A glycine framed by three tyrosines marks this site on the target, a DUF1905 domain-containing protein from Sphingobacteriia. With no side chain, the glycine leaves room for a binder to approach the helix they share. The structures here are computed, and every effect on binding is a model's judgment of the interface, not a measurement.

Target: MIRPPSAAVSFFAHLEHVDGPMVHHVIIIPEKISEQFISGKGSVRILCRIGDKPEFPCALVPRHGRHVVIASLKLIKENNLLISSPFTMSIRSDPGNGLDLPEEFSEVLAQDEFAYKAFLALKDGGKRGYIYYIRQAKSIETRIKRSFEIAEKLKERFRE

Starting binder, a 90-residue minibinder: MIDYDNLTPEEEKKLLDLVEAAMEALDLIDDAEETGDTAEQVAEKILKILAKLNLDRKDFAKMVKKFIKDYNLDEYAGAEELMDIIEEQQ

Co-folded model of the target and the binder:
């Protein structure tokens, strides 16, 4: 079991405009801060606090060689954020958000190294998708069936 | 609250197809931030996926919205608007 860091890291951040199709604002975090939380190529789930307001979940998302936090218009308005105006922010790990394996799936993967390696090669979104599919079944029998189904599907995909 | 324990084999395959299509769609949304694709261009790519898999647009949009909500996926914040576009295009 991995013990994630529980201590929040505080720093100055700023808001930046971007020309995305759906995303128009991002919060820029100092690279030496974001590096402490990055694990792999994809987004990383964190718990975030701006100023003295309540903590909220979000993600460090890779964009153009940086890791940023996407800022909704609601977030900007609620925190009175201004473009290029520094503000105090803190982040800490949120390691359990969507990546904890169902017990049945964990047992199947523990017995099948090839399927497990294929699962680990998925992006976090792919991992969450298969976890979601398995968790939607409330009976143990169905979760076991889906766990084996996904393990076999992963081995087929991995060989390609 | 959906009870998935009593799905037929066909319904179960549809659920897995929707999940996998949702995973691919979220990748396309993420890619669009780097390529500069418009929301309409991303929607067109997603519609091709749905057509290939013979998936209902409304069921797909519901799955993506639920996925984003259940996992608090803020990085896909514009995806709900995109799902509305997908449901409206014929």
């Amino acid at each position: 079991m991995i013990r994630p860091p529980s201590a929040a890291v505080s720093f100055f951040a700023h808001l930046e405009h971007v020309d995305g199709p759906m995303v128009h604002h991002v919060i820029i975090i100092p690279e030496k801060i974001s590096e402490q939380f990055i694990s792999g190529k994809g987004s990383v789930r964190i718990l975030c606090r701006i100023g003295d307001k309540p903590e909220f979940p979000c993600a460090l998302v890779p964009r153009h060689g940086r890791h940023v936090v996407i800022a909704s218009l609601k977030l900007i308005k609620e925190n009175n954020l201004l473009i290029s105006s520094p503000f105090t922010m803190s982040i800490r790990s949120d390691p359990g958000n969507g990546l904890d394996l169902p017990e049945e799936f964990s047992e199947v993967l523990a017995q099948d190294e090839f399927a497990y390696k294929a699962f680990l090669a998925l992006k976090d979104g792919g991992k969450r998708g298969y976890i979601y599919y398995i968790r939607q079944a409330k009976s143990i029998e169905t979760r076991i069936k889906r766990s084996f189904e996904i393990a076999e599907k992963l081995k087929e995909r991995f060989r390609e | 609250m959906i009870d998935y324990d009593n799905l037929t084999p066909e319904e179960e395959k549809k659920l897995l197809d929707l999940v996998e299509a949702a995973m691919e769609a979220l990748d396309l949304i993420d890619d669009a931030e780097e390529t500069g694709d418009t929301a309409e261009q991303v929607a067109e790519k997603i519609l091709k996926i749905l057509a290939k898999l013979n998936l209902d647009r409304k069921d797909f949009a519901k799955m993506v919205k639920k996925f984003i909500k259940d996992y608090n996926l803020d990085e896909y914040a514009g995806a709900e608007e995109l799902m509305d576009i997908i449901e409206e295009q014929q």

The binder's first helix lies across target G129, Y130, Y132 and Y133. Every edit is to the binder, and each trial is compared with the parent sequence, the best design so far.

## Trial 1: E34D

Binder E34, in helix 1, only grazes target H64. Shortening it to aspartate is predicted to be tolerated, without benefit, and the parent sequence stays. D34 has no steady contact, but there was probably little to lose.

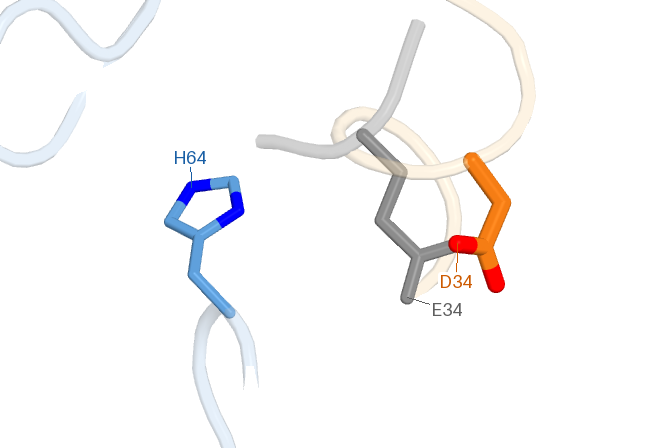
E34D near target H64, with the old side chain gray, the new one orange and target residues blue. Only one of the repeated predictions is pictured each time, with dashes for its possible hydrogen bonds; the text goes by what most predictions agree on, which may be fewer bonds.

## Trial 2: V19I

Binder V19, in helix 1, rests against target G129, Y132 and Y133. Isoleucine is expected to enhance affinity and enters the parent sequence. It meets the same three residues, so its extra carbon probably fills the space over the glycine more snugly.

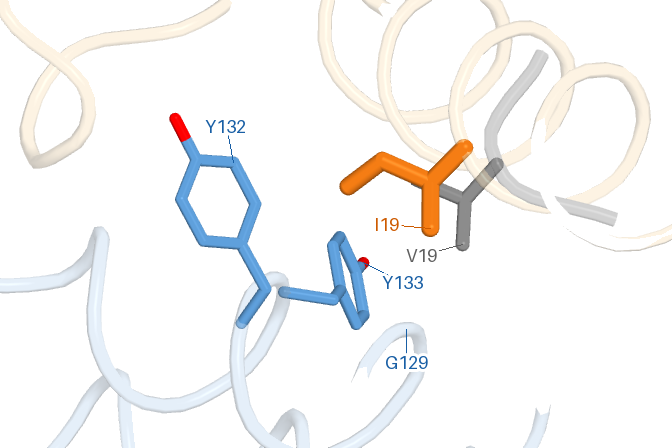
V19I with target G129, Y132 and Y133.

## Trial 3: Y71N and D74E

Binder Y71, in helix 3, contacts target G98, R128 and Y132 and hydrogen-bonds to the R128 backbone. The binder's loop residue D74 touches target C58. The calculation favors the pair, and both edits are kept. N71 only brushes target R45, R128 and Y132, and E74 skims P57. These sparser contacts do not explain the gain, and neither edit can be credited alone.

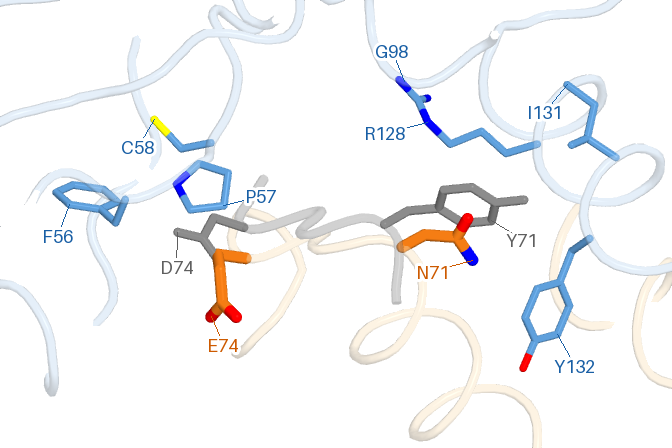
Y71N and D74E with target residues including P57, C58, G98, R128 and Y132.

## Trial 4: I19F

Binder I19 covers target G129 between Y132 and Y133. Phenylalanine here is predicted to be damaging, so isoleucine stays. F19 reaches both tyrosines but loses the glycine, suggesting that a rigid ring cannot settle where a branched side chain fits.

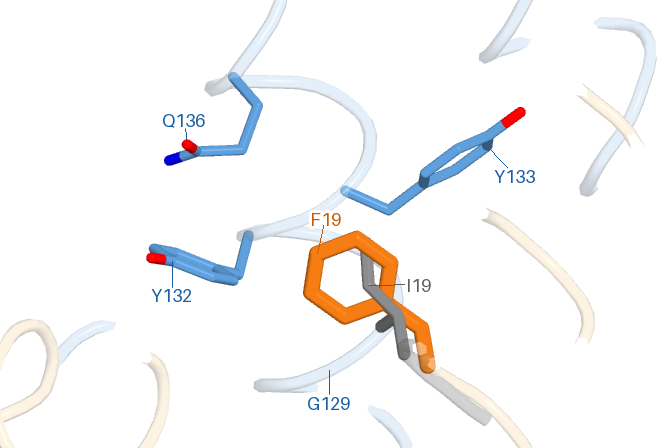
I19F with target G129, Y132, Y133 and Q136.

## Trial 5: F67L

Binder F67, in helix 3, lies against target R128, G129 and Y132. Leucine leaves predicted affinity about level and is not adopted. L67 retains only Y132, so a sizeable hydrophobic group may be enough here.

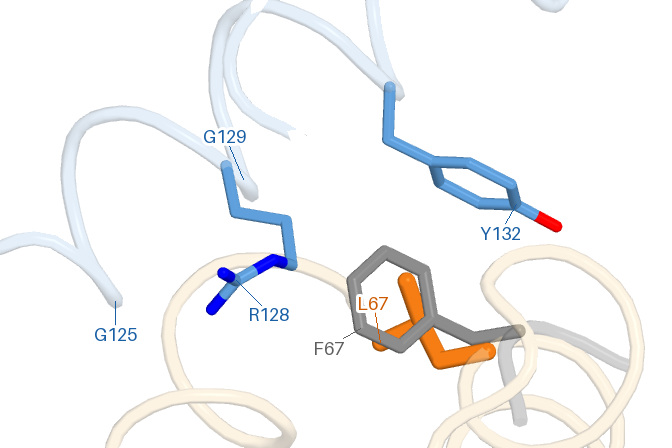
F67L with target G125, R128, G129 and Y132.

## Trial 6: E75I

From a binder loop, E75 forms a salt bridge with target R45 and touches target A59 and I70. Isoleucine is expected to reduce affinity sharply and is dropped. It just reaches target I70 and cannot pair with the arginine. Losing that charge pair is the likely cause, though several contacts elsewhere also disappear.

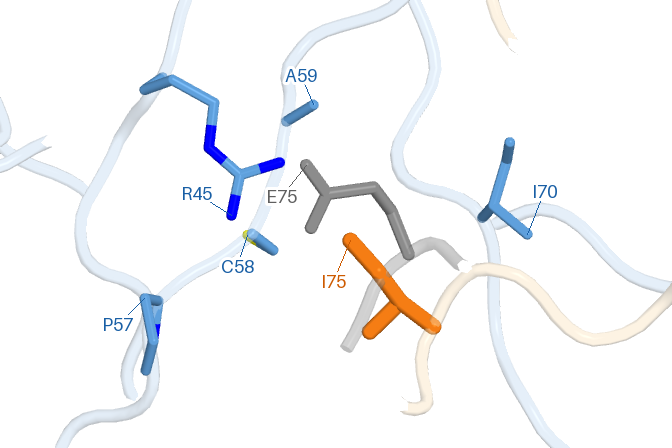
E75I with target R45, P57, C58, A59 and I70.

## Trial 7: E12T

Binder E12, in helix 1, makes salt bridges with target K145 and R146 but sits near the like charge of E149. The calculation is indifferent to threonine, and the parent sequence stands. T12 touches target Y133 instead. That contact and relief from repulsion may offset the lost bridges.

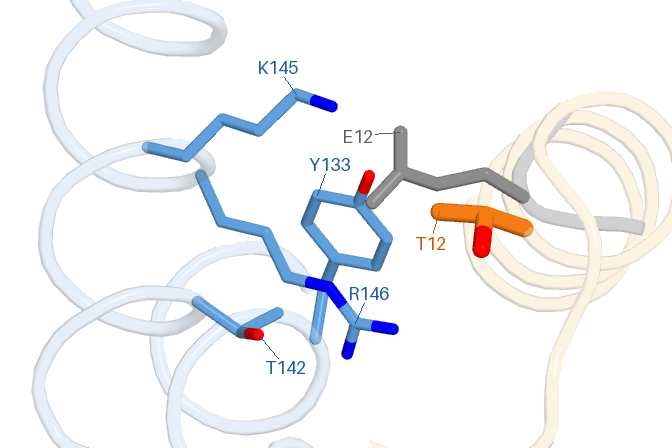
E12T with target Y133, T142, K145 and R146.

## Trial 8: L16A and D30L

In binder helix 1, L16 nestles among target Y130, Y133, I150 and K153, while D30 pairs with target R63. Together the edits are disfavored by the calculation and discarded. A16 keeps only Y133, L30 finds no steady partner, and binder E20 loses its hydrogen bond to target Y130. Lost hydrophobic packing, the broken salt bridge or both could be responsible.

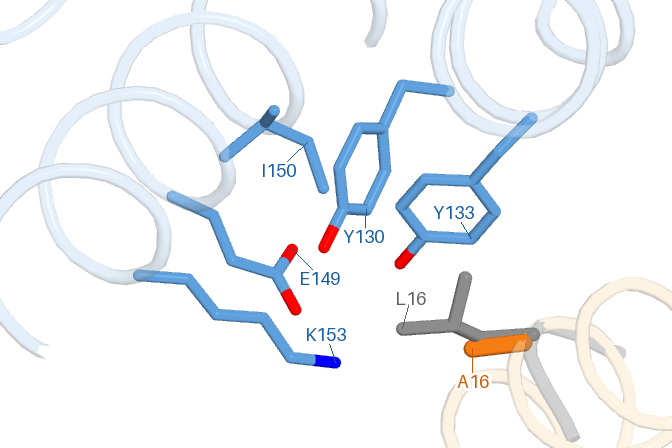
L16A with target Y130, Y133, E149, I150 and K153.

## Trial 9: M23T

Binder M23, in helix 1, stretches over target G125, G126, G129 and Y130. Threonine is predicted to be advantageous and joins the parent sequence. T23 touches only G125, so contacts alone do not explain the result. Perhaps a short side chain sits more easily against this glycine-rich surface.

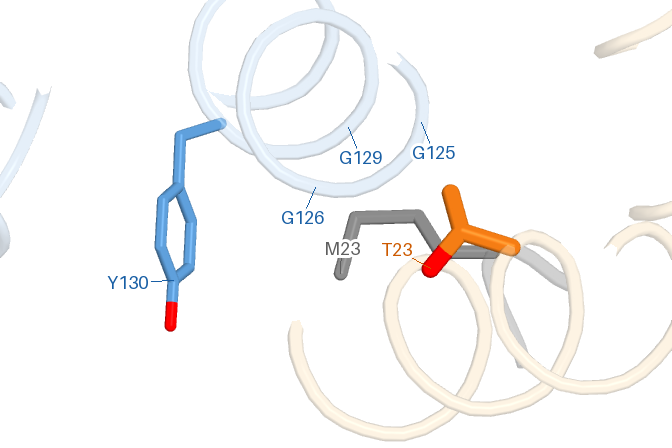
M23T with target G125, G126, G129 and Y130.

## Trial 10: D5E

The binder's loop residue D5 hydrogen-bonds to the backbone of target K138 and S139, and also to the S139 and T142 side chains. Glutamate is predicted to be neutral and is not kept. E5 preserves just the backbone bonds, which may be the ones that matter.

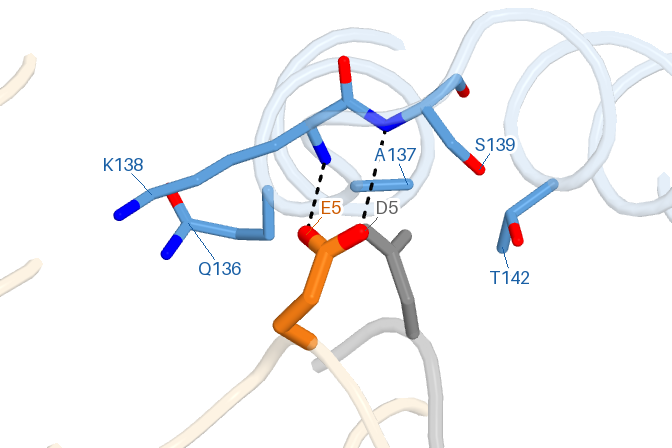
D5E with target Q136, A137, K138, S139 and T142.

## Trial 11: E33A and N71L

Binder E33, in helix 1, touches target P21, V23 and R63 and hydrogen-bonds to the backbone of M22 and V23. Binder N71 leans on target R128. This combination is expected to reduce affinity, so the parent sequence holds. A33 keeps only R63, while L71 adds Y132. The lost hydrogen bonds are a plausible cause, but leucine may share the blame.

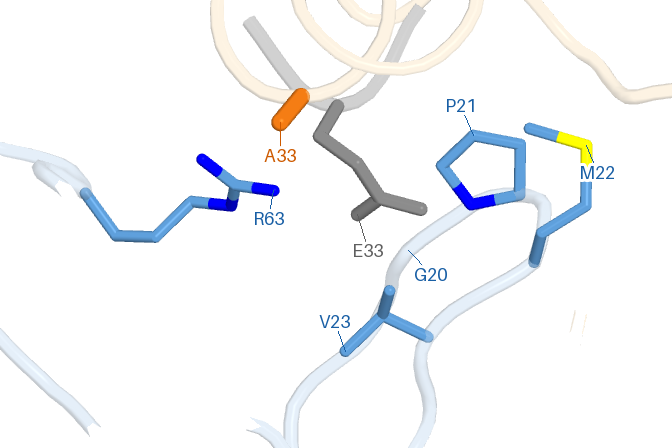
E33A with target G20, P21, M22, V23 and R63.

## Trial 12: A39R and N71D

Binder A39, in helix 2, lightly contacts target P21, and binder N71 meets target R128. The calculation disfavors the pair, and neither edit survives. R39 hydrogen-bonds to the P21 backbone and touches M22, whereas D71 only skims R45, R128 and Y132. Binder F67 also loses target G129. Loosening around R128 and G129 may outweigh the new bond, though the two edits cannot be separated.

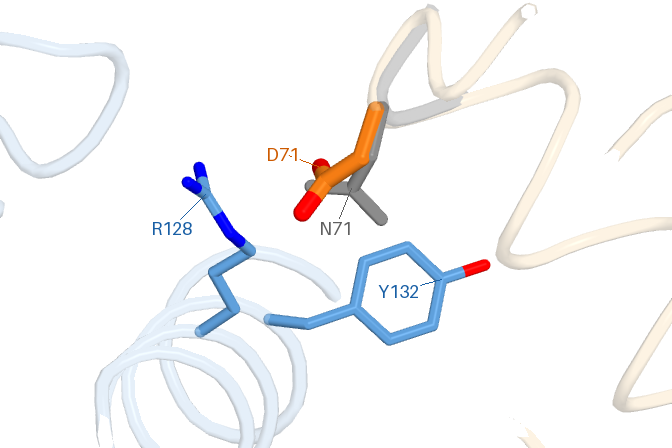
N71D with target R128 and Y132.

## Trial 13: A77S

Binder A77, in helix 4, sits at the edge of contact with target S72. Serine makes no appreciable difference to predicted affinity and is left out. S77 is just as marginal, so its hydroxyl seems to find no useful partner.

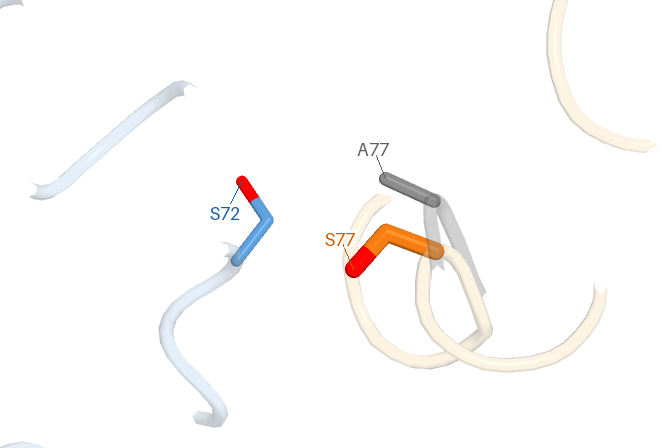
A77S with target S72.

## Trial 14: Y4E and D37W

Both positions lie in binder loops. Y4 touches target Q136 and shares a backbone hydrogen bond with R146, while D37 grazes target P21. The edits are predicted to be tolerated, with no gain, so the parent sequence remains. E4 and W37 reproduce the old contacts, suggesting that side-chain identity matters little at either spot.

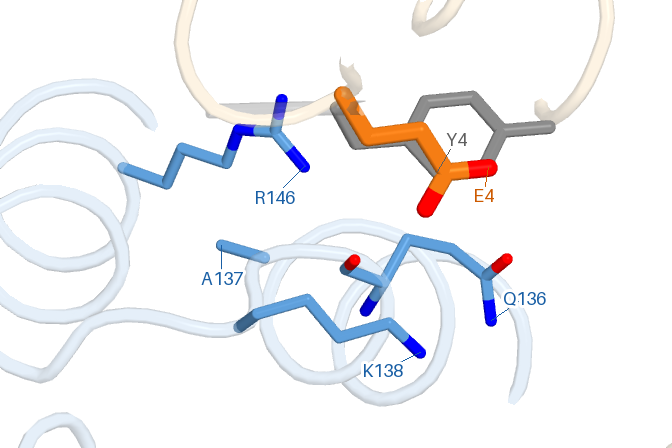
Y4E with target Q136, A137, K138 and R146.

## Trial 15: E34D and F67A

Binder E34 brushes target P62, R63 and H64, and binder F67 spans target R128, G129 and Y132. The pair is predicted to be severely damaging and is rejected. D34 has no lasting contact, and A67 keeps only Y132. Since E34D alone was neutral in an earlier parent sequence, F67A is the likelier cause. Leucine also kept only Y132 yet was tolerated, which points to lost bulk, either at the interface or within the binder.

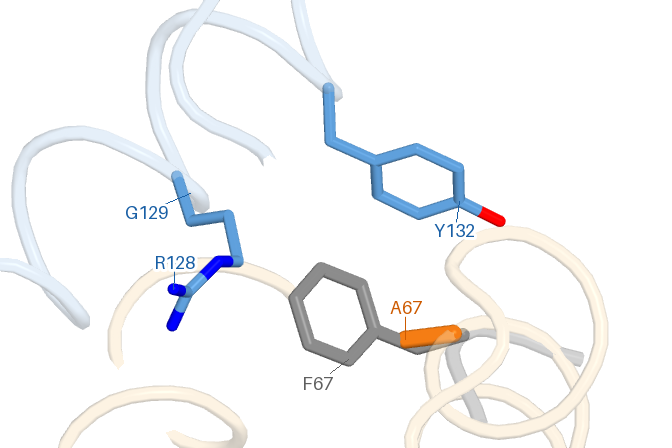
F67A with target R128, G129 and Y132.

## The resulting design

The best design carries V19I, M23T, Y71N and D74E. The calculation strongly favors it over the start and models its interface with confidence.

Final binder: MIDYDNLTPEEEKKLLDLIEAATEALDLIDDAEETGDTAEQVAEKILKILAKLNLDRKDFAKMVKKFIKDNNLEEYAGAEELMDIIEEQQ

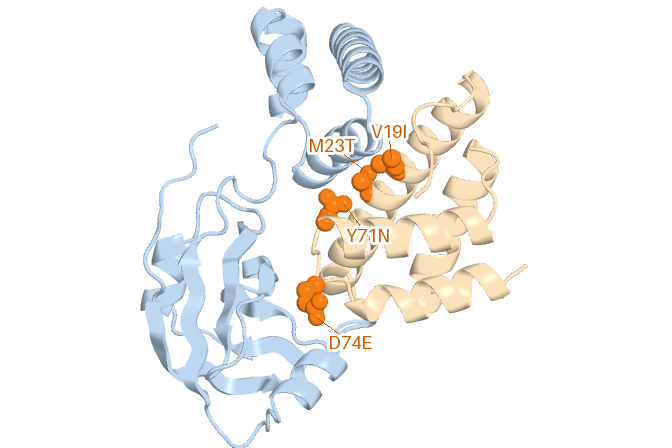
The final complex, with the target pale blue, the binder pale orange and side chains that differ from the start as orange spheres.

## What this target wants

The predictions favor hydrophobic side chains of the right size around target G129 and its tyrosines. Binder position 19 does best with isoleucine, ahead of valine or phenylalanine. Position 67 accepts phenylalanine or leucine, while alanine looks too small. L15 and L16 complete this patch, and nearby position 23 prefers threonine to methionine.

Around that center, the predictions favor acidic binder residues, most clearly E75 facing target R45. Binder E20 pairs with target K153 and R157, D30 pairs with R63, and E33 holds the backbone of M22 and V23. E20 is never edited, however, and the evidence for L16, D30, E33 and the N71/E74 combination comes only from paired edits. Binder positions 4, 5, 12, 34, 37 and 77 appear forgiving of the replacements tried.

The changes to avoid, by these predictions, are a ring at 19, a tiny side chain at 67 and a hydrophobic replacement for the glutamate at 75.